The target is a bacterial XRE family transcriptional regulator.

Target sequence: MIVYDKFWETMKRCEESTYTLINHYNISSGTIDRIRKGQGITTAKLDDFCQIFHCRVEDLITYVEPADGEPHSPYSEKSPK

Starting antibody Fv, numbered sequentially along each chain: VH: QVQLVQSGAELKKPGSSVKVSCKASGYTFINDIINWVKQAPGQGLEWIGRINVRTLGIHYNQDFKDKATLTVDKSTNTAYMELSSLRSEDTAVYYCAREDRNGKIDWGQGTLVTVSS VL: DIQMTQSPSTLSASVGDRVTITCKASENIKDYLSWYQQKPGKAPKLLIYGASSLRTGVPSRFSGSGSGTDFTLTISSLQPDDFATYYCGQDYIPRLTFGQGTKVEVK

Backbone model:
């Protein structure tokens, strides 16, 4: 799953806030809400944030493997070697 | 390779202002962060602020918030720093320094600003 | 703000010596550390970025190491051109902060 923990760290590190993103950079509050909820955003929004923060995509998002004891779909179970 | 060429030395009276220019030669100027740094005689390096050329986002050192004003002119690939209400402690060499996305920093040659009665 | 502490402030050395300069950050800056060389009347020159990455055109006698809070610049065999003042600087938080400098001078 894709998580946004680094987005918040990067925003703070760059001395930006949800206020400055909305009011200085014209980011919609809906985009901010999606990030808070761990919901998807477009790659166009990732591009916007990379420009604002002068950062790379890996400073915004991370792929995290599902927890080990929690299969979540027909494909989530793997045979031991 | 980016080169940063700054305007020449300035001799100013107290209370006046000065505008230092920093011209970048290179196609990547739009993607740069331009930092400004003060070095008083015999002293170390003190960060003044930065401007993101693409977004025009600006951040200042609090000590320079009411002293320095940063701007860019994208059409001439030139960054500017204006210092207002000059005092003798503003006498220093001022550097522009561009920062790429990989953290590499290139420095301009510096501009000596001298404030004397 | 992140404070950068360099040591020593001044270092006397001879050509051929191994020179070590240290830099300590007041908080974890990962590898967001650069080393600069400055000669009198000249602008700082980038030597090392990303704690250990050598800038193209910088002699291989210069090397950098460390991560987190503790960083080291090493000159394996000092040359006459290397007598200068050296600064570390962090860009983890994009308000740049620099060490106080280390003057490397002739013994």
């Amino acid at each position: 799953m894709i998580v946004y923990d680094k987005f918040w760290e990067t925003m703070k590190r760059c001395e930006e806030s949800t206020y400055t993103l909305i009011n200085h950079y014209n980011i919609s509050s809906g985009t901010i809400d999606r990030i808070r909820k761990g919901q998807g955003i477009t790659t166009a929004k990732l591009d916007d944030f990379c420009q604002i923060f002068h950062c790379r995509v890996e400073d915004l998002i991370t792929y995290v493997e599902p927890a080990d004891g929690e299969p979540h779909s027909p494909y989530s179970e793997k045979s031991p070697k | 390779q980016v080169q940063l060429v700054q305007s020449g030395a300035e001799l100013k009276k107290p209370g006046s202002s000065v505008k230092v220019s920093c011209k970048a030669s290179g196609y990547t100027f739009i993607n740069d962060i331009i930092n400004w740094v003060k070095q008083a005689p015999g002293q170390g390096l003190e960060w003044i602020g930065r401007i993101n050329v693409r977004t025009l986002g600006i951040h200042y050192n609090q000590d320079f918030k009411d002293k320095a004003t940063l701007t860019v002119d994208k059409s001439t690939n030139t960054a500017y720093m204006e210092l207002s209400s000059l005092r003798s402690e503003d006498t220093a060499v001022y550097y522009c320094a561009r920062e790429d996305r990989n953290g590499k920093i290139d420095w301009g040659q510096g501009t000596l600003v001298t404030v004397s009665s | 703000d992140i404070q950068m502490t360099q040591s020593p402030s001044t270092l006397s050395a001879s050509v051929g010596d191994r020179v070590t300069i240290t830099c300590k950050a007041s908080e974890n800056i990962k590898d967001y550390l650069s080393w600069y060389q400055q000669k009198p009347g000249k602008a700082p020159k980038l030597l090392i970025y990303g704690a250990s990455s050598l800038r193209t055109g910088v002699p291989s006698r210069f090397s950098g190491s460390g991560s987190g809070t503790d960083f080291t610049l090493t000159i394996s065999s000092l040359q006459p051109d290397d007598f200068a003042t050296y600064y570390c600087g962090q860009d983890y938080i994009p308000r740049l902060t620099f060490g106080q400098g280390t003057k490397v001078e002739v013994k």

All structures and binding outcomes here are computed predictions, with no experimental measurements behind them.

## Trial 1

The prediction for heavy-chain E99L with light-chain Y92D is that binding is down. In the parent, light-chain Y92 in CDR-L3 hydrogen-bonds to target E9 and R13 and rests against R13, while heavy-chain E99 in CDR-H3 only grazes target H54. The variant cannot be placed reliably, so its contacts are unknown.

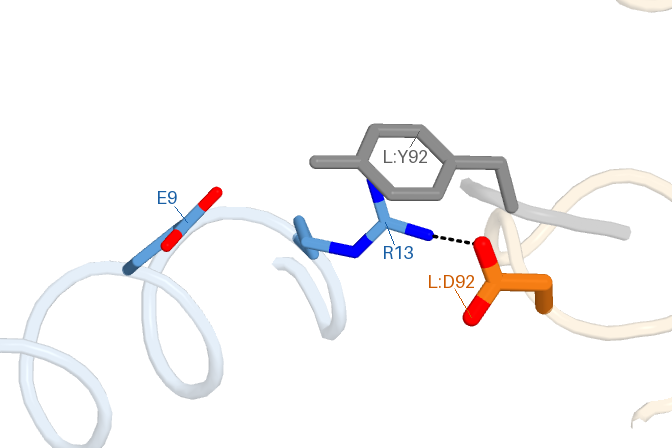
Light-chain Y92D near target E9 and R13, with the old side chain gray, the new one orange and target residues blue. In every panel, a dashed line is a polar contact in that particular model; some don't hold up in repeat predictions, and the text doesn't count them.

## Trial 2

In comparison to the parent, the binder carrying light-chain P94V and R95H shows about the same predicted affinity. Valine shifts the packing from target R13 and C14 to C14 and E15. Histidine gives up the arginine's salt bridge to target E15, which suggests that this bridge is dispensable here. The parent stays.

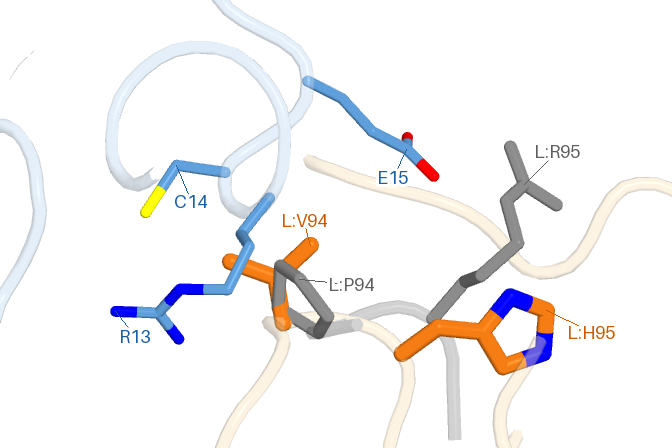
Light-chain P94V and R95H with target R13, C14 and E15.

## Trial 3

The light-chain Y92Q and R95N variant should bind far less tightly than the parent. Two neutral amides replace the ring against target R13 and the charge paired with target E15, and no dependable pose emerges. Since trial 2 tolerates losing that charge, the tyrosine may be the costlier loss, though neither mutation is tested alone.

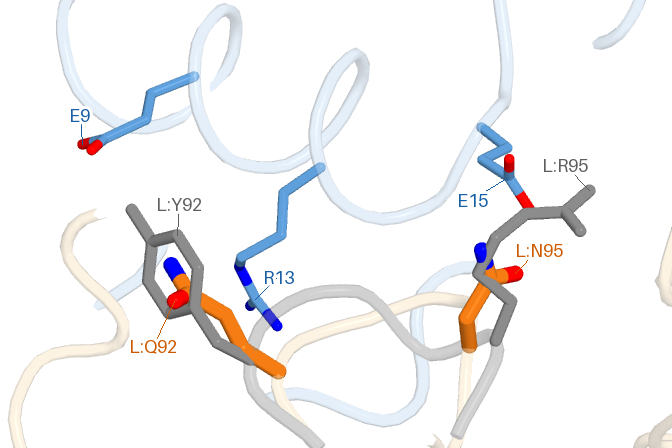
Light-chain Y92Q and R95N laid onto the parent's pose, with target E9, R13 and E15.

## Trial 4

Heavy-chain I33F with light-chain Y92R: a worse binder by prediction. The bulkier phenylalanine could crowd target H54, which the CDR-H1 isoleucine lies against, and the arginine brings positive charge toward target R13. Both explanations are tentative because the variant's placement is uncertain.

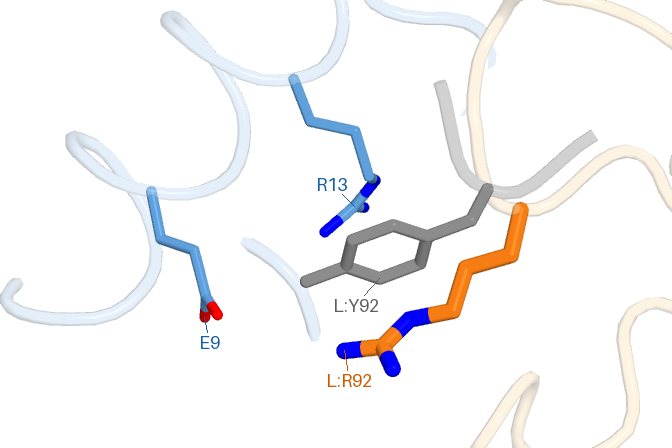
Light-chain Y92R with target E9 and R13.

## Trial 5

With heavy-chain T55G and light-chain Y92K and P94W, the computed affinity seems far lower than the parent's. Glycine removes a CDR-H2 side chain nestled against target Y25, Q51 and I52. Lysine may repel target R13, and tryptophan may be too large for the proline's place by target R13 and C14. No trustworthy pose is available to check these ideas.

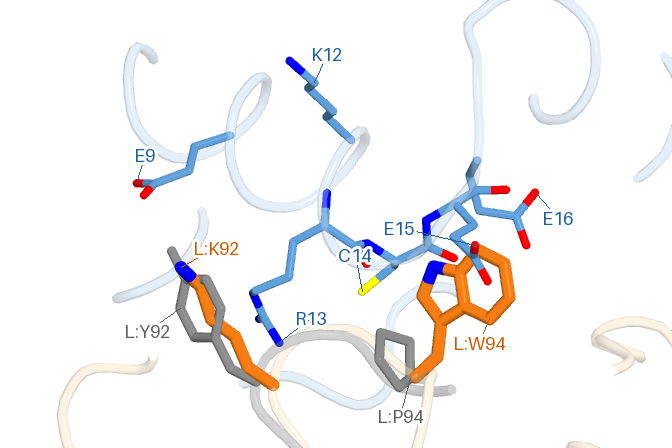
Light-chain P94W and Y92K laid onto the parent's pose, with target E9 and K12 through E16.

## Trial 6

Combining heavy-chain N52L and R101K with light-chain P94L yields a binder predicted to grip less firmly than the parent. Heavy-chain N52 and R101 hydrogen-bond to the target backbone at Q51 and C50, respectively. Leucine's side chain cannot do this, and lysine has less reach than arginine. The pose is unresolved, as is the effect of replacing the proline beside target R13 and C14.

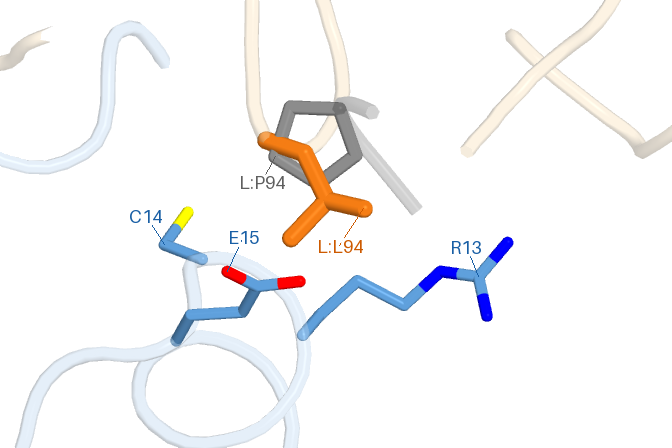
Light-chain P94L with target R13, C14 and E15.

## Trial 7

For heavy-chain R50N with H59F, the computed call is that binding is down. The arginine only brushes target C14, but the histidine hydrogen-bonds to target E16 and the E15 backbone. Phenylalanine has no polar group to offer this acidic loop, a plausible cost, although the variant finds no reliable pose.

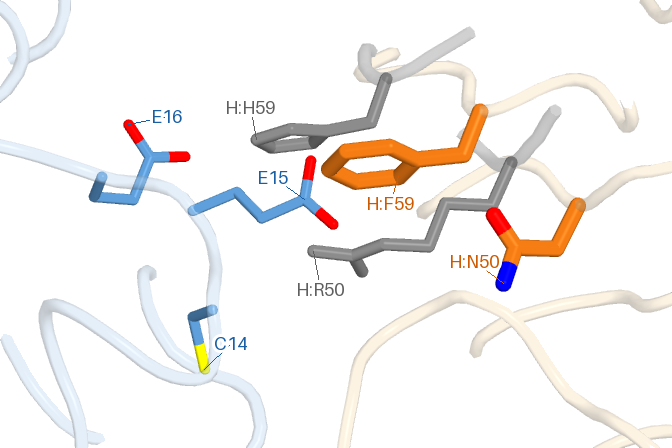
Heavy-chain H59F and R50N with target C14, E15 and E16.

## Trial 8

Against the parent, the binder carrying heavy-chain R54F and light-chain P94V shows little change in predicted affinity. Phenylalanine leans on target Q51 as arginine does, so the charge appears unnecessary. Valine again meets target C14 and E15, and its backbone, which has the NH that proline lacks, hydrogen-bonds to the target R13 backbone. The parent is kept.

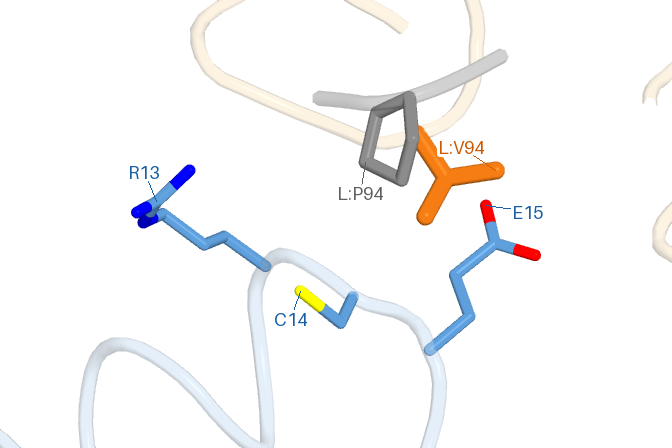
Light-chain P94V with target R13, C14 and E15.

## Trial 9

The variant with heavy-chain G57R and H59Y and light-chain Y92D should bind more tightly than the parent. Where glycine only skims target Y25, heavy-chain R57 forms a salt bridge with target E16 and hydrogen-bonds to the E15 backbone. Heavy-chain Y59 trades the histidine's bonds for one to the target C14 backbone and lies against C14 and E15.

Light-chain D92 exchanges the tyrosine's contacts for a salt bridge with target R13, and light-chain K30 and D31 pair with target D59 and R56. Better charge matching probably helps, but Y92D also appears in the unfavorable trial 1, so its value may depend on its companions. All three mutations carry forward.

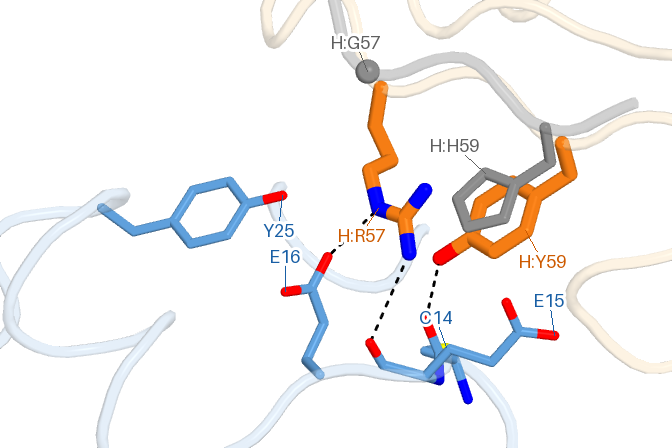
Heavy-chain H59Y and G57R, with the old binder laid onto the new pose, beside target C14, E15, E16 and Y25.

## Trial 10

Heavy-chain I33A with R54S: a predicted better binder. Alanine keeps the packing against target H54 and adds a hydrogen bond to it through the backbone, perhaps because a smaller side chain allows a closer approach. Serine gives up the hydrogen bond that the arginine makes to target Q51 in this parent. Elsewhere, heavy-chain R57 gains a salt bridge with target E15, and the heavy-chain E99 backbone bonds to target H54. This variant becomes the parent.

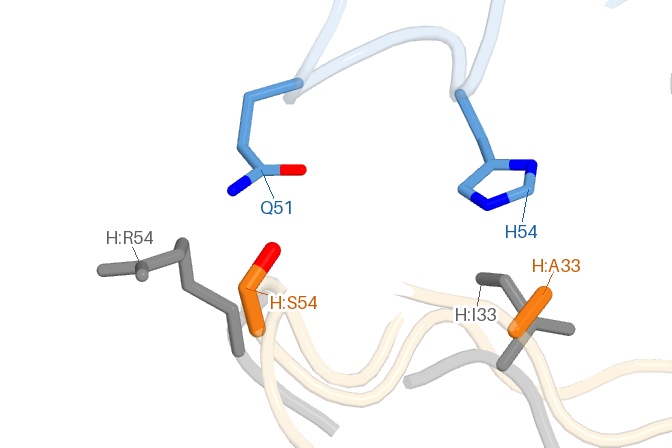
Heavy-chain I33A and R54S with target Q51 and H54.

## Trial 11

With heavy-chain I30P, R50L and N52V, affinity appears lower than the parent's in the model. The first two positions have little or no target contact. Valine touches target H54 but loses the asparagine's hydrogen bonds to the target Q51 and I52 backbone. Bonds from heavy-chain A33 to target H54 and from heavy-chain R101 to target C55 also disappear, so a weakened polar network is a likely cause.

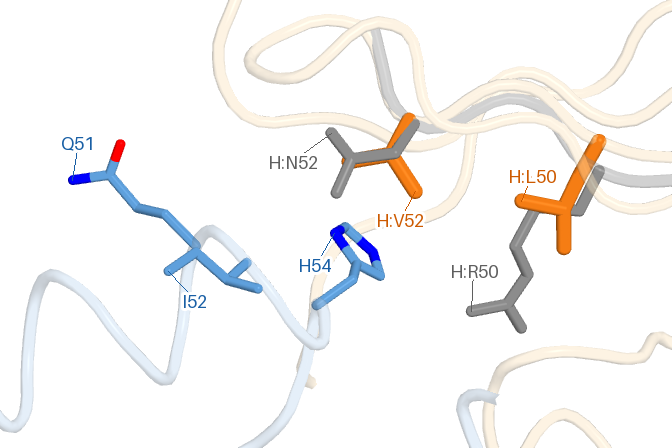
Heavy-chain N52V and R50L with target Q51, I52 and H54.

## Trial 12

Heavy-chain R57G with R101L yields a binder expected to grip far less firmly than the parent. The first mutation removes the salt bridges to target E15 and E16. The second removes an arginine that hydrogen-bonds to the target C50 and C55 backbone and lies along H54 and C55. The variant has no credible pose, and either loss could be responsible.

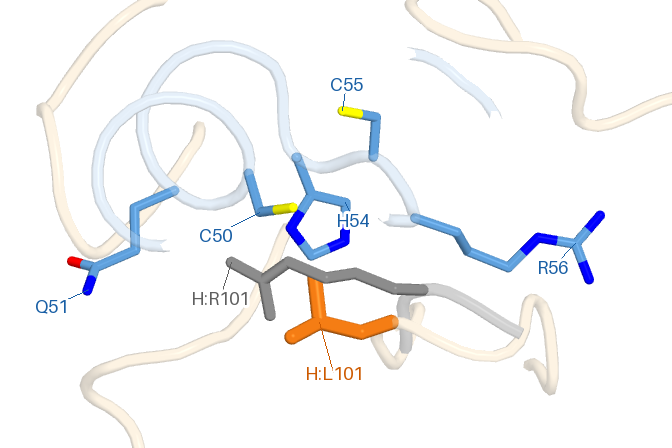
Heavy-chain R101L with target C50, Q51, H54, C55 and R56.

## Trial 13

The prediction for heavy-chain R57K with light-chain E27Y is that binding is roughly flat. Lysine keeps the salt bridge to target E16 and swaps the one to E15 for a hydrogen bond to its backbone, suggesting that either positive side chain serves. In CDR-L1, tyrosine and glutamate alike only graze target R13. Neither mutation is kept.

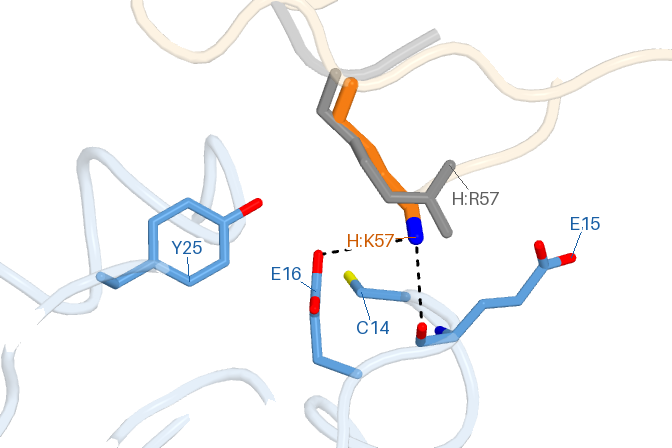
Heavy-chain R57K with target C14, E15, E16 and Y25.

## Trial 14

Compared with the parent, the binder carrying heavy-chain N52R and light-chain D92T shows a predicted loss of affinity. Threonine keeps only a backbone hydrogen bond to target R13, without the salt bridge. The arginine still bonds to target Q51 and reaches H54, but heavy-chain A33 loses its bond to target H54, and heavy-chain R101 loses those to target C50 and C55. The long side chain may be displacing its neighbors.

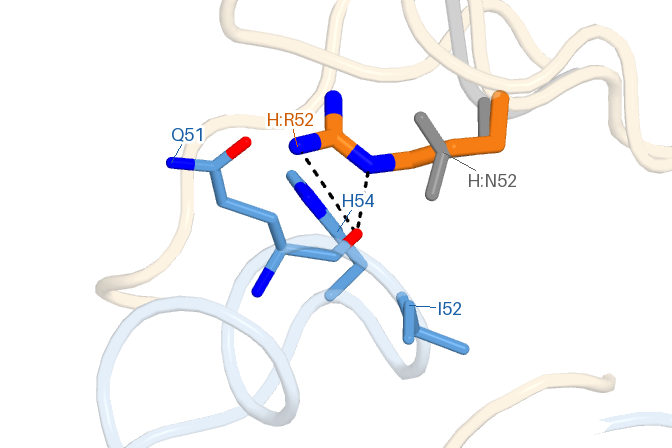
Heavy-chain N52R with target Q51, I52 and H54.

## Trial 15

The heavy-chain D32L, A33G and Y59E variant should bind much less tightly than the parent. Leucine replaces an aspartate at the edge of target H54, and glycine removes the methyl group resting on that histidine. Glutamate replaces the ring against target C14 and may be repelled by E15 and E16. The pose is too uncertain to confirm any of this.

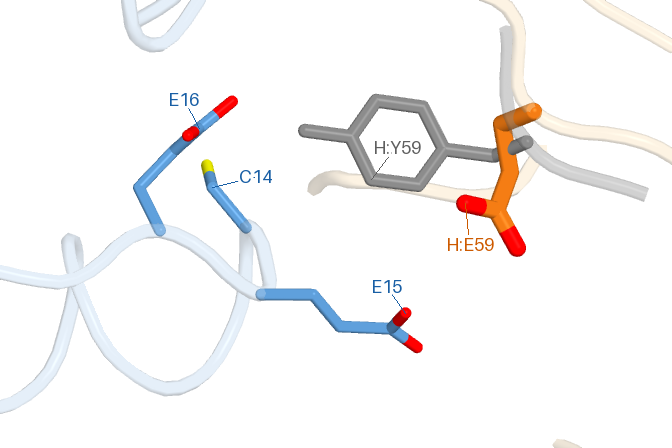
Heavy-chain Y59E with target C14, E15 and E16.

## Trial 16

Heavy-chain E99L with light-chain D91Y: a better binder in the calculation. Leucine loses the glutamate's backbone hydrogen bond to target H54, and neither light-chain residue at 91 steadily contacts the target, so direct contacts do not explain the gain. Removing two negative charges may instead resettle the loops: heavy-chain D32 now bonds to target H54, and light-chain K30 regains a salt bridge with target D59 that was lost in trial 10. Both mutations carry forward, although E99L fares poorly in the different setting of trial 1.

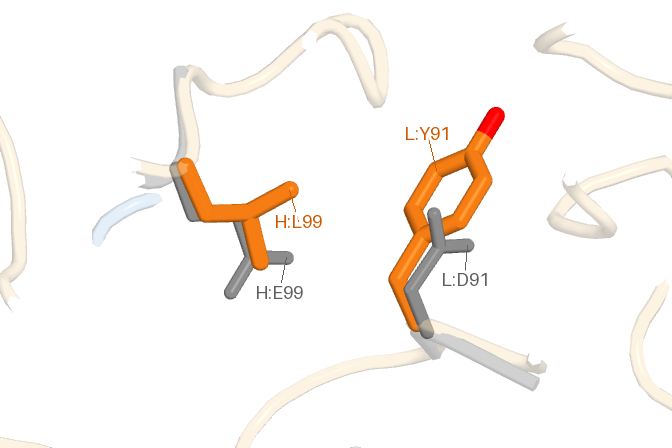
Heavy-chain E99L and light-chain D91Y, with no target residue close enough to draw.

## Trial 17

With heavy-chain T55I and R57Y, predicted affinity looks far lower than the parent's. Isoleucine adds bulk where threonine meets target Y25, and tyrosine cannot replace the arginine's salt bridges to target E15 and E16. The variant cannot be positioned with confidence, but lost charge would fit both trial 12 and the tolerance of lysine in trial 13.

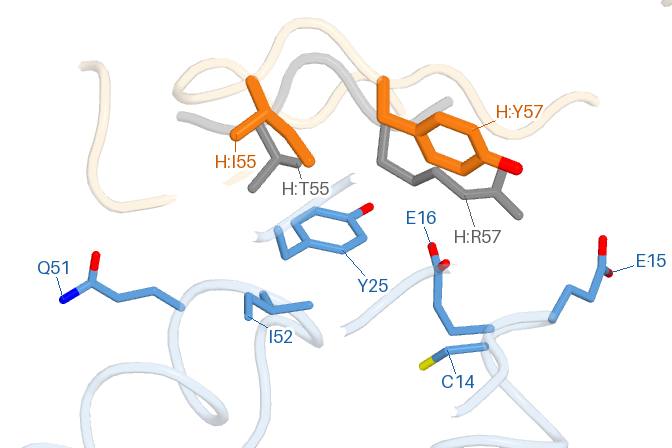
Heavy-chain R57Y and T55I laid onto the parent's pose, with target C14, E15, E16, Y25, Q51 and I52.

## Trial 18

Heavy-chain Y59W with light-chain Y32L yields a binder modelled to grip less firmly than the parent. Tryptophan preserves the tyrosine's packing and hydrogen bond at target C14. Leucine, however, loses the hydrogen bond and packing that light-chain Y32 makes with target D59 and only brushes target R56, making it the likelier cause.

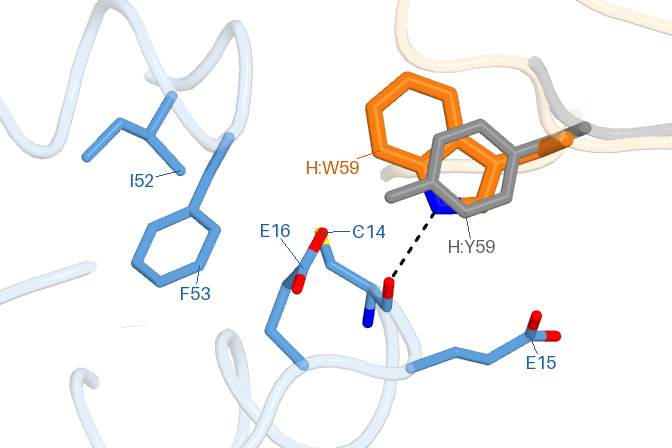
Heavy-chain Y59W with target C14, E15, E16, I52 and F53.

## What the target wants

The best design comes from trial 16 and carries heavy-chain I33A, R54S, G57R, H59Y and E99L with light-chain D91Y and Y92D. It is predicted to bind far better than the start, with a confidently modelled interface.

Final sequence: VH: QVQLVQSGAELKKPGSSVKVSCKASGYTFINDAINWVKQAPGQGLEWIGRINVSTLRIYYNQDFKDKATLTVDKSTNTAYMELSSLRSEDTAVYYCARLDRNGKIDWGQGTLVTVSS VL: DIQMTQSPSTLSASVGDRVTITCKASENIKDYLSWYQQKPGKAPKLLIYGASSLRTGVPSRFSGSGSGTDFTLTISSLQPDDFATYYCGQYDIPRLTFGQGTKVEVK

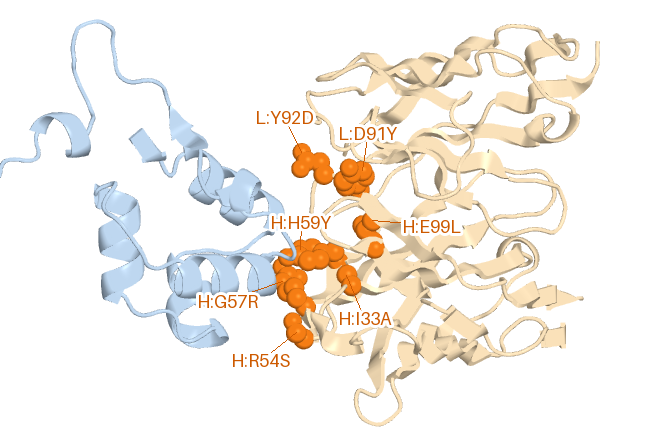
The whole final complex, with the target pale blue, the binder pale orange and side chains that differ from the start as orange spheres.

The predictions favor matching the charges around target R13 to E16. That means arginine or lysine at heavy-chain 57 for target E15 and E16, and aspartate at light-chain 92 for target R13, at least alongside heavy-chain R57 and Y59. Between these charges, target C14 suits a ring that can donate a hydrogen bond at heavy-chain 59, and a compact proline or valine at light-chain 94.

Around target H54, they favor a small alanine at heavy-chain 33, asparagine at heavy-chain 52, and arginine at heavy-chain 101 to bond to the target backbone. Target D59 is served by light-chain K30 and Y32, and target Y25 by heavy-chain T55. Heavy-chain 54 and light-chain 27 and 95 appear more forgiving.

They disfavor an uncharged residue at heavy-chain 57, an acid at heavy-chain 59, a positive charge at light-chain 92, and replacing heavy-chain N52 or R101 or light-chain Y32. Every trial combines mutations, so each of these preferences is an inference that may change with the surrounding sequence.